Q: What is the target?

A: It is a Thoeris anti-defense 2-like domain-containing protein. The site is made mostly of strands and loops, with a short stretch of helix.

Q: Here is the target sequence: MTFSKAFEEVKHGKAMRLPQWNKDVSIKAQYPDEHSKMTAPYLYVESRFGRVPWKETNIELFSNDWEVVNDG

And here is the starting minibinder: GPVKLEAEIIEVKKDNTVTVRVRANRELPPDLVILYRSVLDGVPLSLPGAGRPEGDEATDTFKAKNFDAVEVTLWDSDLRKLAATRARRQ

Structure prediction before any mutation:
């Protein structure tokens, strides 16, 4: 699916990934809460080792190979 | 002082399996995250994998093709970038 379609699912609590990534690597959204220092939502890379802010590339944004997964 | 990284692509197999070795200038907490991203002609392409330090080193394996370097970044649990380096393909 396109980035745009996958991103809509991510905004509703799912994760997205590209098929060539290691299987534990996906993109998720973090939303601010009343205790958060962040004032806006952001996308991050989830892995079995932790999370890293996602800095997207044009190759990723224009890909049509996105997959939605239910857990991150 | 600041964390410094060195990285080396130690193997690229015919099936596009890539192994990267990372070394730091000090022992690192095991809760840090290492992120790998393929690069071509200075342009970041995609993020094939992640890792974790084991002491002052890490070795991680992922799939990548059509690249000339791997970008390696190190992150803490507060999502701050602590260091960055690139390993060039031979």
């Amino acid at each position: 699916m396109t980035f745009s379609k996958a991103f809509e699912e991510v905004k509703h609590g799912k994760a997205m990934r590209l098929p060539q990534w290691n299987k534990d690597v996906s993109i998720k959204a973090q939303y601010p809460d009343e205790h958060s220092k962040m004032t806006a939502p952001y996308l991050y890379v989830e892995s079995r080792f932790g999370r890293v802010p996602w800095k997207e590339t044009n190759i990723e944004l224009f890909s049509n190979d996105w997959e939605v997964v239910n857990d991150g | 002082g600041p964390v410094k990284l060195e990285a080396e692509i130690i193997e690229v197999k015919k099936d596009n399996t890539v192994t990267v070795r990372v070394r730091a200038n000090r022992e690192l907490p095991p809760d840090l995250v290492i992120l790998y991203r393929s690069v071509l002609d200075g342009v970041p392409l995609s993020l094939p994998g992640a890792g974790r330090p084991e002491g002052d080193e890490a070795t991680d394996t992922f799939k990548a093709k059509n690249f000339d370097a791997v970008e390696v970044t190190l992150w803490d649990s507060d999502l701050r970038k602590l260091a960055a380096t690139r390993a060039r393909r031979q």

Where do they meet?

A: The site includes the target's Trp21 and Asn22, the stretch from Val45 to Pro53, and Thr57 and Glu60. The binder faces it with strands 3 to 6 and nearby loops. All structures and binding effects here are computed predictions, so experiments might show something different.

Q: I need a binder at least as good as the incumbent, the best design so far. Does V33D clear that bar?

A: No, it is predicted to fall far short. Val33, on binder strand 3, rests against the target's Phe49, Gly50 and Val52. With aspartate there, no reliable binding arrangement emerges, probably because burying a charge against that nonpolar patch is costly.

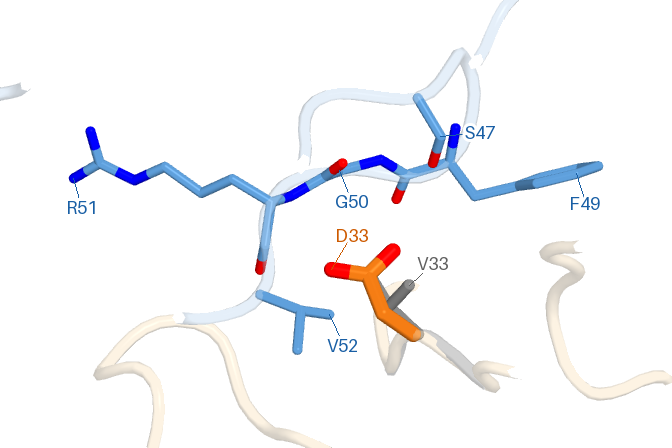
V33D is laid onto the earlier design's pose, with the old side chain gray, the new one orange, and target residues including Phe49, Gly50 and Val52 blue. Here and below, any dashes link polar atoms that lie close in one sampled model; the text goes by what most predictions agree on, which may be fewer bonds.

Q: Does L47Q+L79F make a better or a worse binder?

A: A far worse one, by prediction. The binder's Leu47 lies against the target's Trp21 and Val45, while its loop residue Leu79 meets the target's Tyr42, Arg51 and Pro53. The mutant cannot be placed with confidence. Glutamine may be too polar or phenylalanine too large, but their effects cannot be separated here.

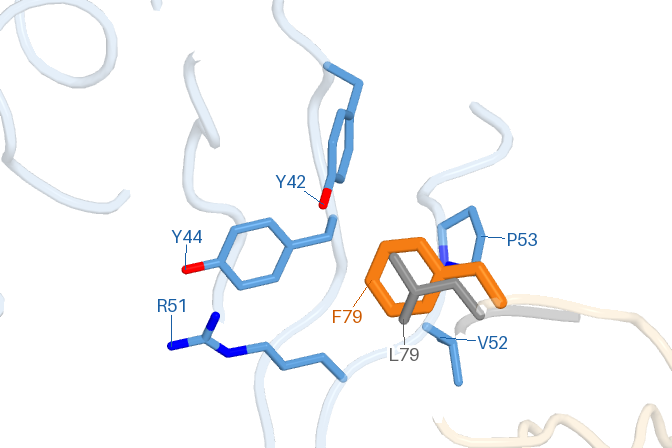
L79F is shown with target residues including Tyr42, Arg51 and Pro53.

Q: If we swap in S46T, does the binder hold on any differently?

A: Yes, it is predicted to hold on far better, and this mutant becomes the incumbent. On binder strand 4, serine and threonine both hydrogen-bond to the target's Trp21 and Glu60 and lean against Glu60, so the contacts do not explain the gain. Threonine keeps the hydroxyl, and its branched side chain may steady the strand.

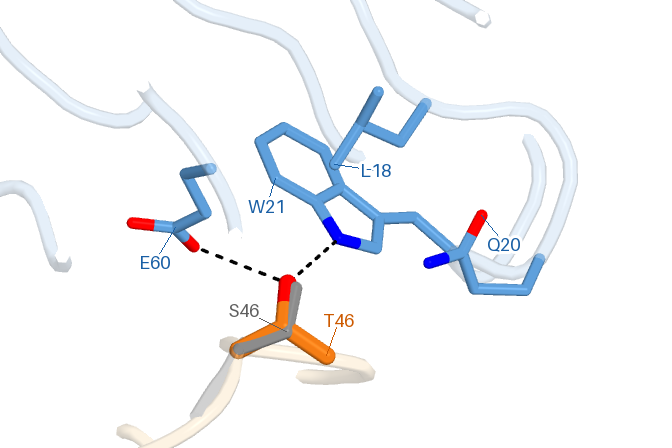
S46T is shown with the target's Leu18, Gln20, Trp21 and Glu60.

Q: What is the verdict on L28A: a help, a hindrance, or neither?

A: Neither, in the predictions, so the incumbent stays. This binder loop position makes no lasting contact with the target as leucine or alanine, which probably explains the tolerance.

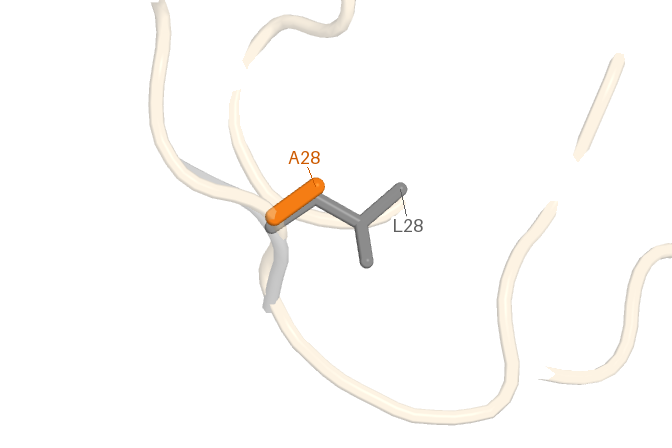
L28A is shown with no target residue near enough to draw.

Q: Does R52V at least match the incumbent?

A: No, its predicted binding falls far short. Arg52 reaches from a binder loop to the target's Phe49, and the valine mutant finds no convincing placement. Arginine's long chain and flat, charged tip suit an aromatic ring, and short, branched valine may be unable to imitate that fit.

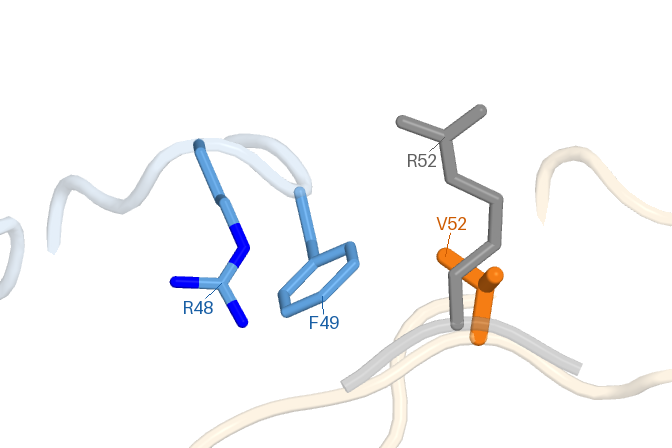
R52V is shown with the target's Arg48 and Phe49.

Q: Is the binder better or worse with L47Y?

A: Far worse, as modelled. Besides meeting the target's Trp21 and Val45, Leu47 on binder strand 4 hydrogen-bonds through its backbone to the target's Glu60. With tyrosine, the bound arrangement is uncertain. Its rigid ring and hydroxyl may not fit the space that leucine fills.

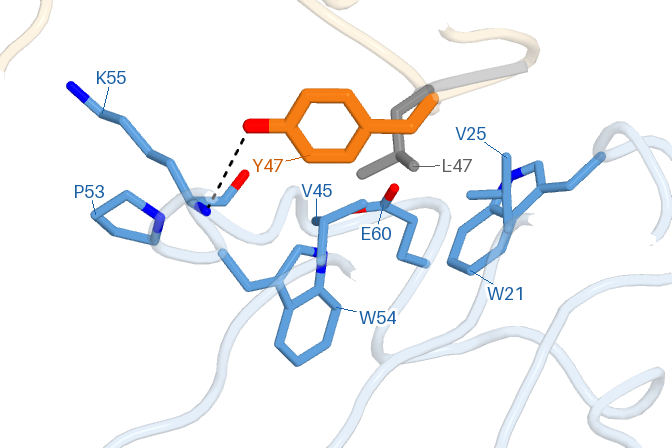
L47Y is shown with target residues including Trp21, Val45 and Glu60.

Q: Does L35Y change the binder's hold?

A: Yes, it is predicted to lose much of its hold. Leu35, on binder strand 3, touches the target's Val52. Tyrosine keeps that contact, reaches the target's Val45 and hydrogen-bonds to its Ser47 and Gly50. However, binder Val33 loses touch with target Gly50, and binder Thr61 loses its backbone hydrogen bond to target Asn22. The ring may make its new contacts by displacing the surrounding interface.

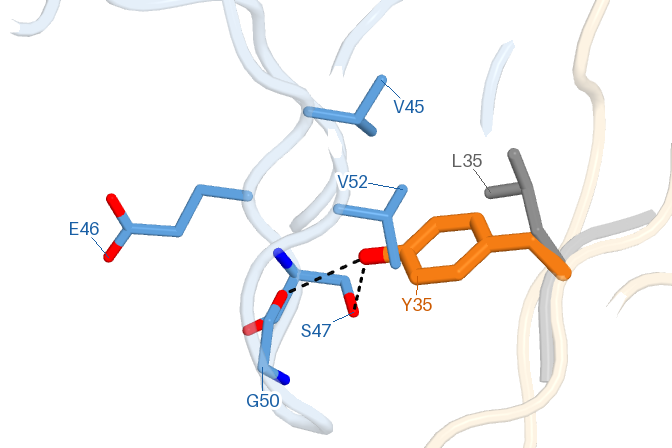
L35Y is shown with target residues including Val45, Ser47, Gly50 and Val52.

Q: Is P48N a help, a hindrance, or neither?

A: A hindrance to predicted binding. At this position on binder strand 4, both residues form a backbone-to-backbone hydrogen bond with the target's Asn22. In the mutant, the binder's Arg80 also comes near the target's Lys37, and repulsion between those positive charges may contribute.

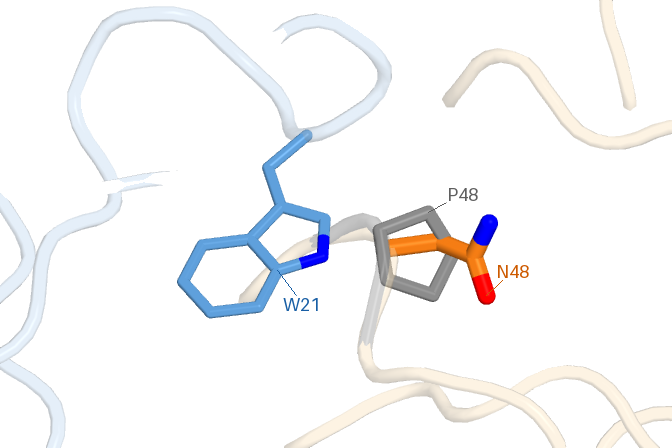
P48N is shown with the target's Trp21.

Q: Does P48A meet the incumbent's standard?

A: Yes, it is predicted to surpass it, and the new incumbent carries S46T+P48A. The backbone bond to the target's Asn22 remains, while the binder's Arg37 stops resting against the target's Thr57, so the contacts offer no clear reason. Alanine may relieve proline's constraint on the strand without introducing asparagine's polar group.

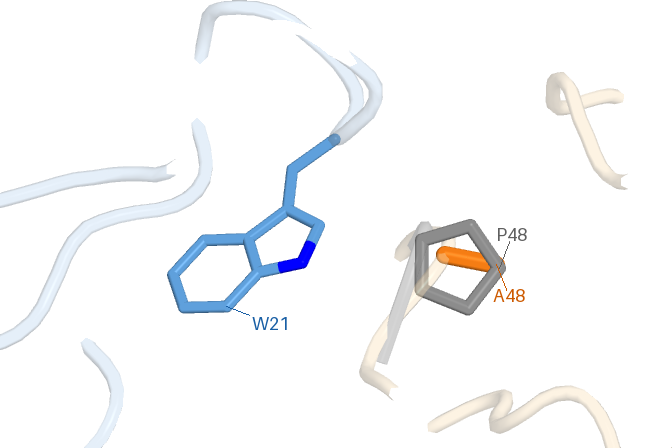
P48A is shown with the target's Trp21.

Q: Does P44I give a better or a worse binder?

A: Neither; predicted binding stays comparable, and proline is kept. Both residues only graze the target's Thr57 from binder strand 4, so isoleucine probably has little surface to bury.

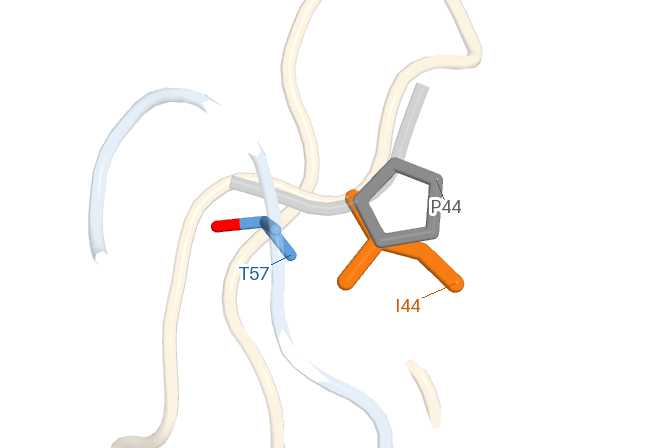
P44I is shown with the target's Thr57.

Q: With L47S, does the binder hold on any differently?

A: Yes, its predicted hold is far weaker. In the incumbent, Leu47 nestles against the target's Trp21 and Val45, and its backbone hydrogen-bonds to Trp21 and Glu60. The serine mutant has no dependable placement. Serine could offer the same backbone bonds, which suggests that leucine's nonpolar side chain is what matters.

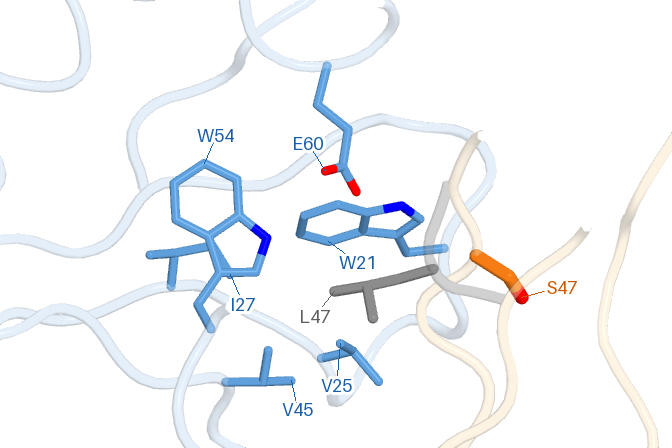
L47S is shown with target residues including Trp21, Val25, Val45 and Glu60.

Q: What is the verdict on R52P?

A: A hindrance, according to the prediction. Proline still touches the target's Phe49, as arginine does, so contact alone does not explain the drop. It may cover the ring less well or restrict the binder's loop, and like valine it lacks the positive charge that can attract an aromatic face.

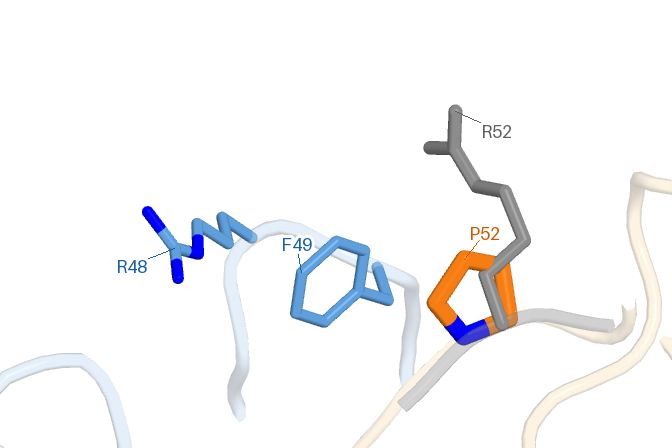
R52P is shown with the target's Arg48 and Phe49.

Q: Is V33F at least as good as the incumbent?

A: No, it is computed to fall far below it. The binder's valine fits against the target's Phe49, Gly50 and Val52, whereas phenylalanine yields no trustworthy complex. Since aspartate also fares badly, this spot seems to need a side chain that is both compact and nonpolar.

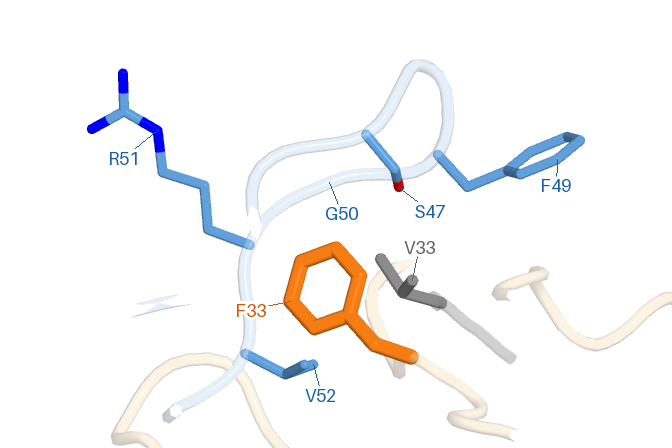
V33F is shown with target residues including Phe49, Gly50 and Val52.

Q: Does V43E+G49A make the binder better or worse?

A: Better, as modelled, and both strand 4 substitutions join the incumbent. Binder position 43 has no persistent target contact either way. Gly49 only brushes the target's Asn22 and Val25, while alanine settles against Asn22. Binder Leu47 also gains contact with target Val25, though binder Thr61 loses its backbone bond to Asn22. The added methyl may improve the fit and stiffen the strand, but neither substitution appears alone, so neither can take the credit.

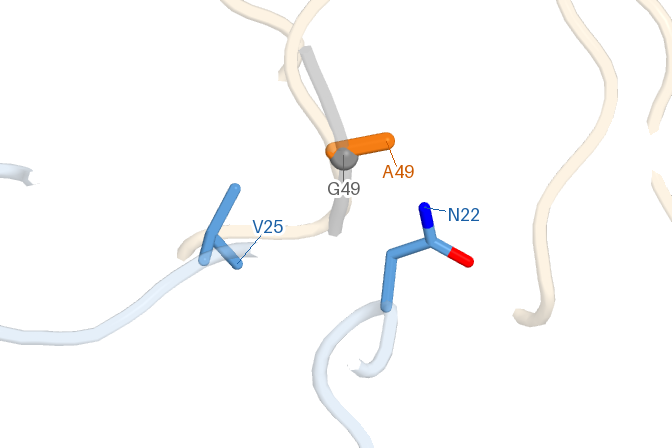
G49A is shown with the target's Asn22 and Val25.

Q: If we swap in W75V, does the hold change?

A: Yes, it is expected to weaken greatly. Trp75, on binder strand 6, covers the target's Val52 and Pro53. Valine reaches only Val52, and binder Leu47 loses its contact with target Val25. Tryptophan's broad ring probably supplies a surface for the target's proline that valine cannot replace.

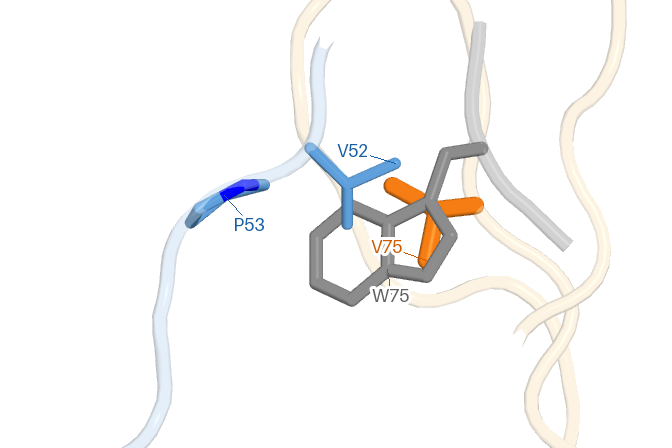
W75V is shown with the target's Val52 and Pro53.

Q: Does L45Y help, hinder, or neither?

A: Neither, by prediction, so leucine stays. Either residue on binder strand 4 hydrogen-bonds through its backbone to the target's Thr57 and lies against its Ile59. The bond needs no particular side chain, and both seem to offer enough nonpolar surface.

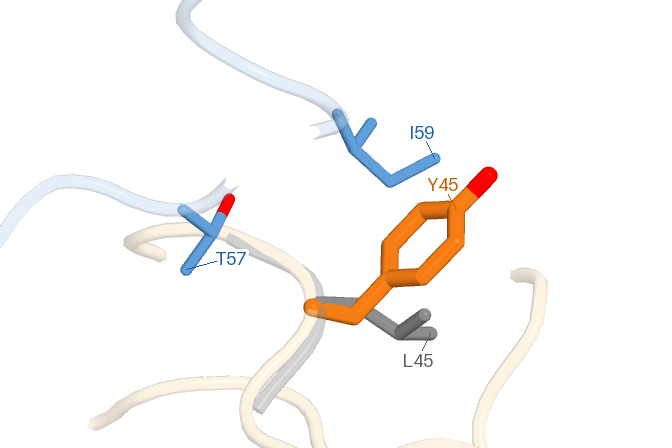
L45Y is shown with the target's Thr57 and Ile59.

Q: Does A48T clear the bar set by the incumbent?

A: It about matches it in predicted binding, so alanine is retained. The backbone bond to the target's Asn22 persists. Binder Thr61 regains its own backbone bond to Asn22, while binder Leu47 loses contact with target Val25, and those changes may offset each other.

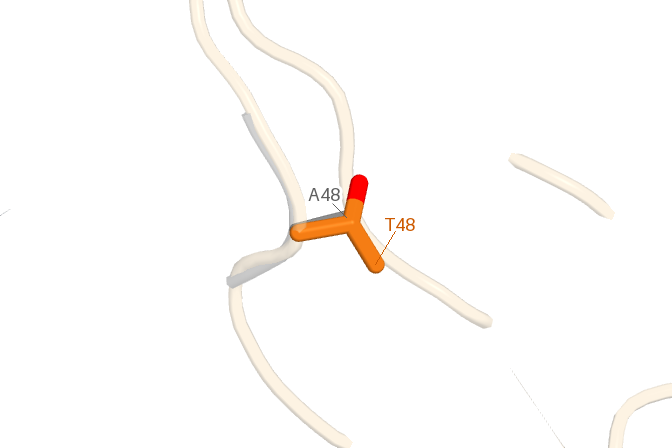
A48T is shown with no target residue close enough to include.

Q: Is A50Y a better or a worse binder?

A: A far worse one, in the prediction. Ala50, on binder strand 4, lightly touches the target's Val25, Ser47 and Phe49, and the tyrosine mutant has no well-defined placement. Light contact may here mean a narrow gap with no room for a ring.

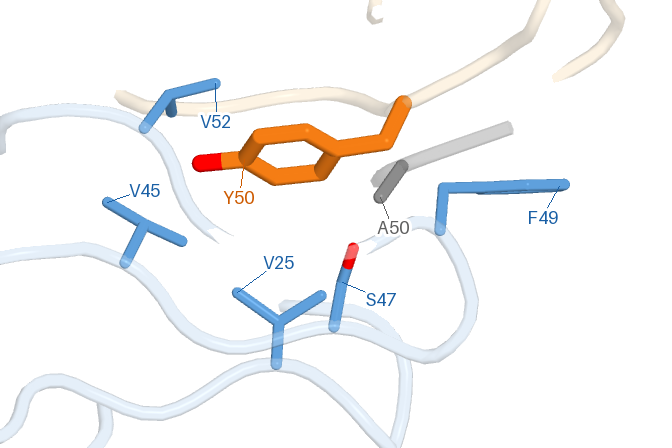
A50Y is shown with the target's Val25, Val45, Ser47, Phe49 and Val52.

Q: Which design is best overall?

A: The one carrying V43E+S46T+P48A+G49A. It is predicted to bind far better than the start, and its interface is modelled with confidence. Its sequence is: GPVKLEAEIIEVKKDNTVTVRVRANRELPPDLVILYRSVLDGEPLTLAAAGRPEGDEATDTFKAKNFDAVEVTLWDSDLRKLAATRARRQ

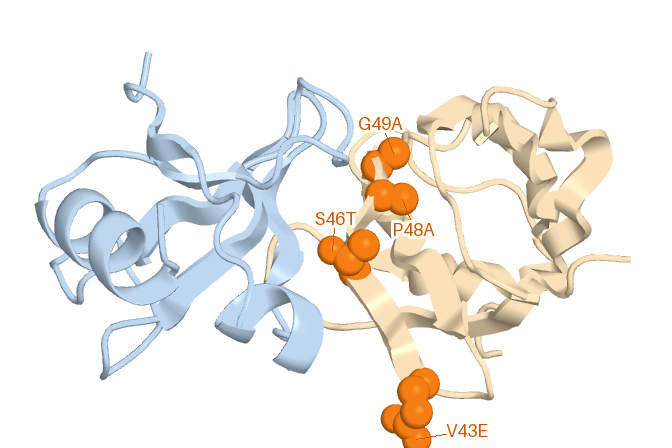
The whole final complex is shown with the target pale blue, the binder pale orange and the side chains of V43E+S46T+P48A+G49A as orange spheres.

Q: What does this target want from a binder?

A: The predictions favor a closely fitted strand 4, with backbone hydrogen bonds from binder positions 45, 47 and 48 to the target's Thr57, Trp21, Glu60 and Asn22. Along it, they prefer threonine to serine at 46, and leucine at 47 against the target's Trp21, Val25 and Val45. Alanine or threonine suits 48, and alanine at 49 is supported only together with glutamate at 43.

Beside that strand, they favor nonpolar cover for the target's Val52 and Pro53: compact Val33, medium-sized Leu35 and broad Trp75 from the binder. The binder's Arg52 is the preferred partner for the target's Phe49. Binder Arg37 bonds to the backbone of target Lys55, and binder Leu79 meets target Tyr42, Arg51 and Pro53, though neither is varied alone. Binder positions 28, 44 and 45 tolerate the substitutions tried, without gain.

The predictions argue against aromatic bulk at binder positions 33, 35, 47 and 50, negative charge at 33, a small polar residue at 47, asparagine at 48, and shrinking 52 or 75. They favor side chains sized to the available space over ones that simply add contacts.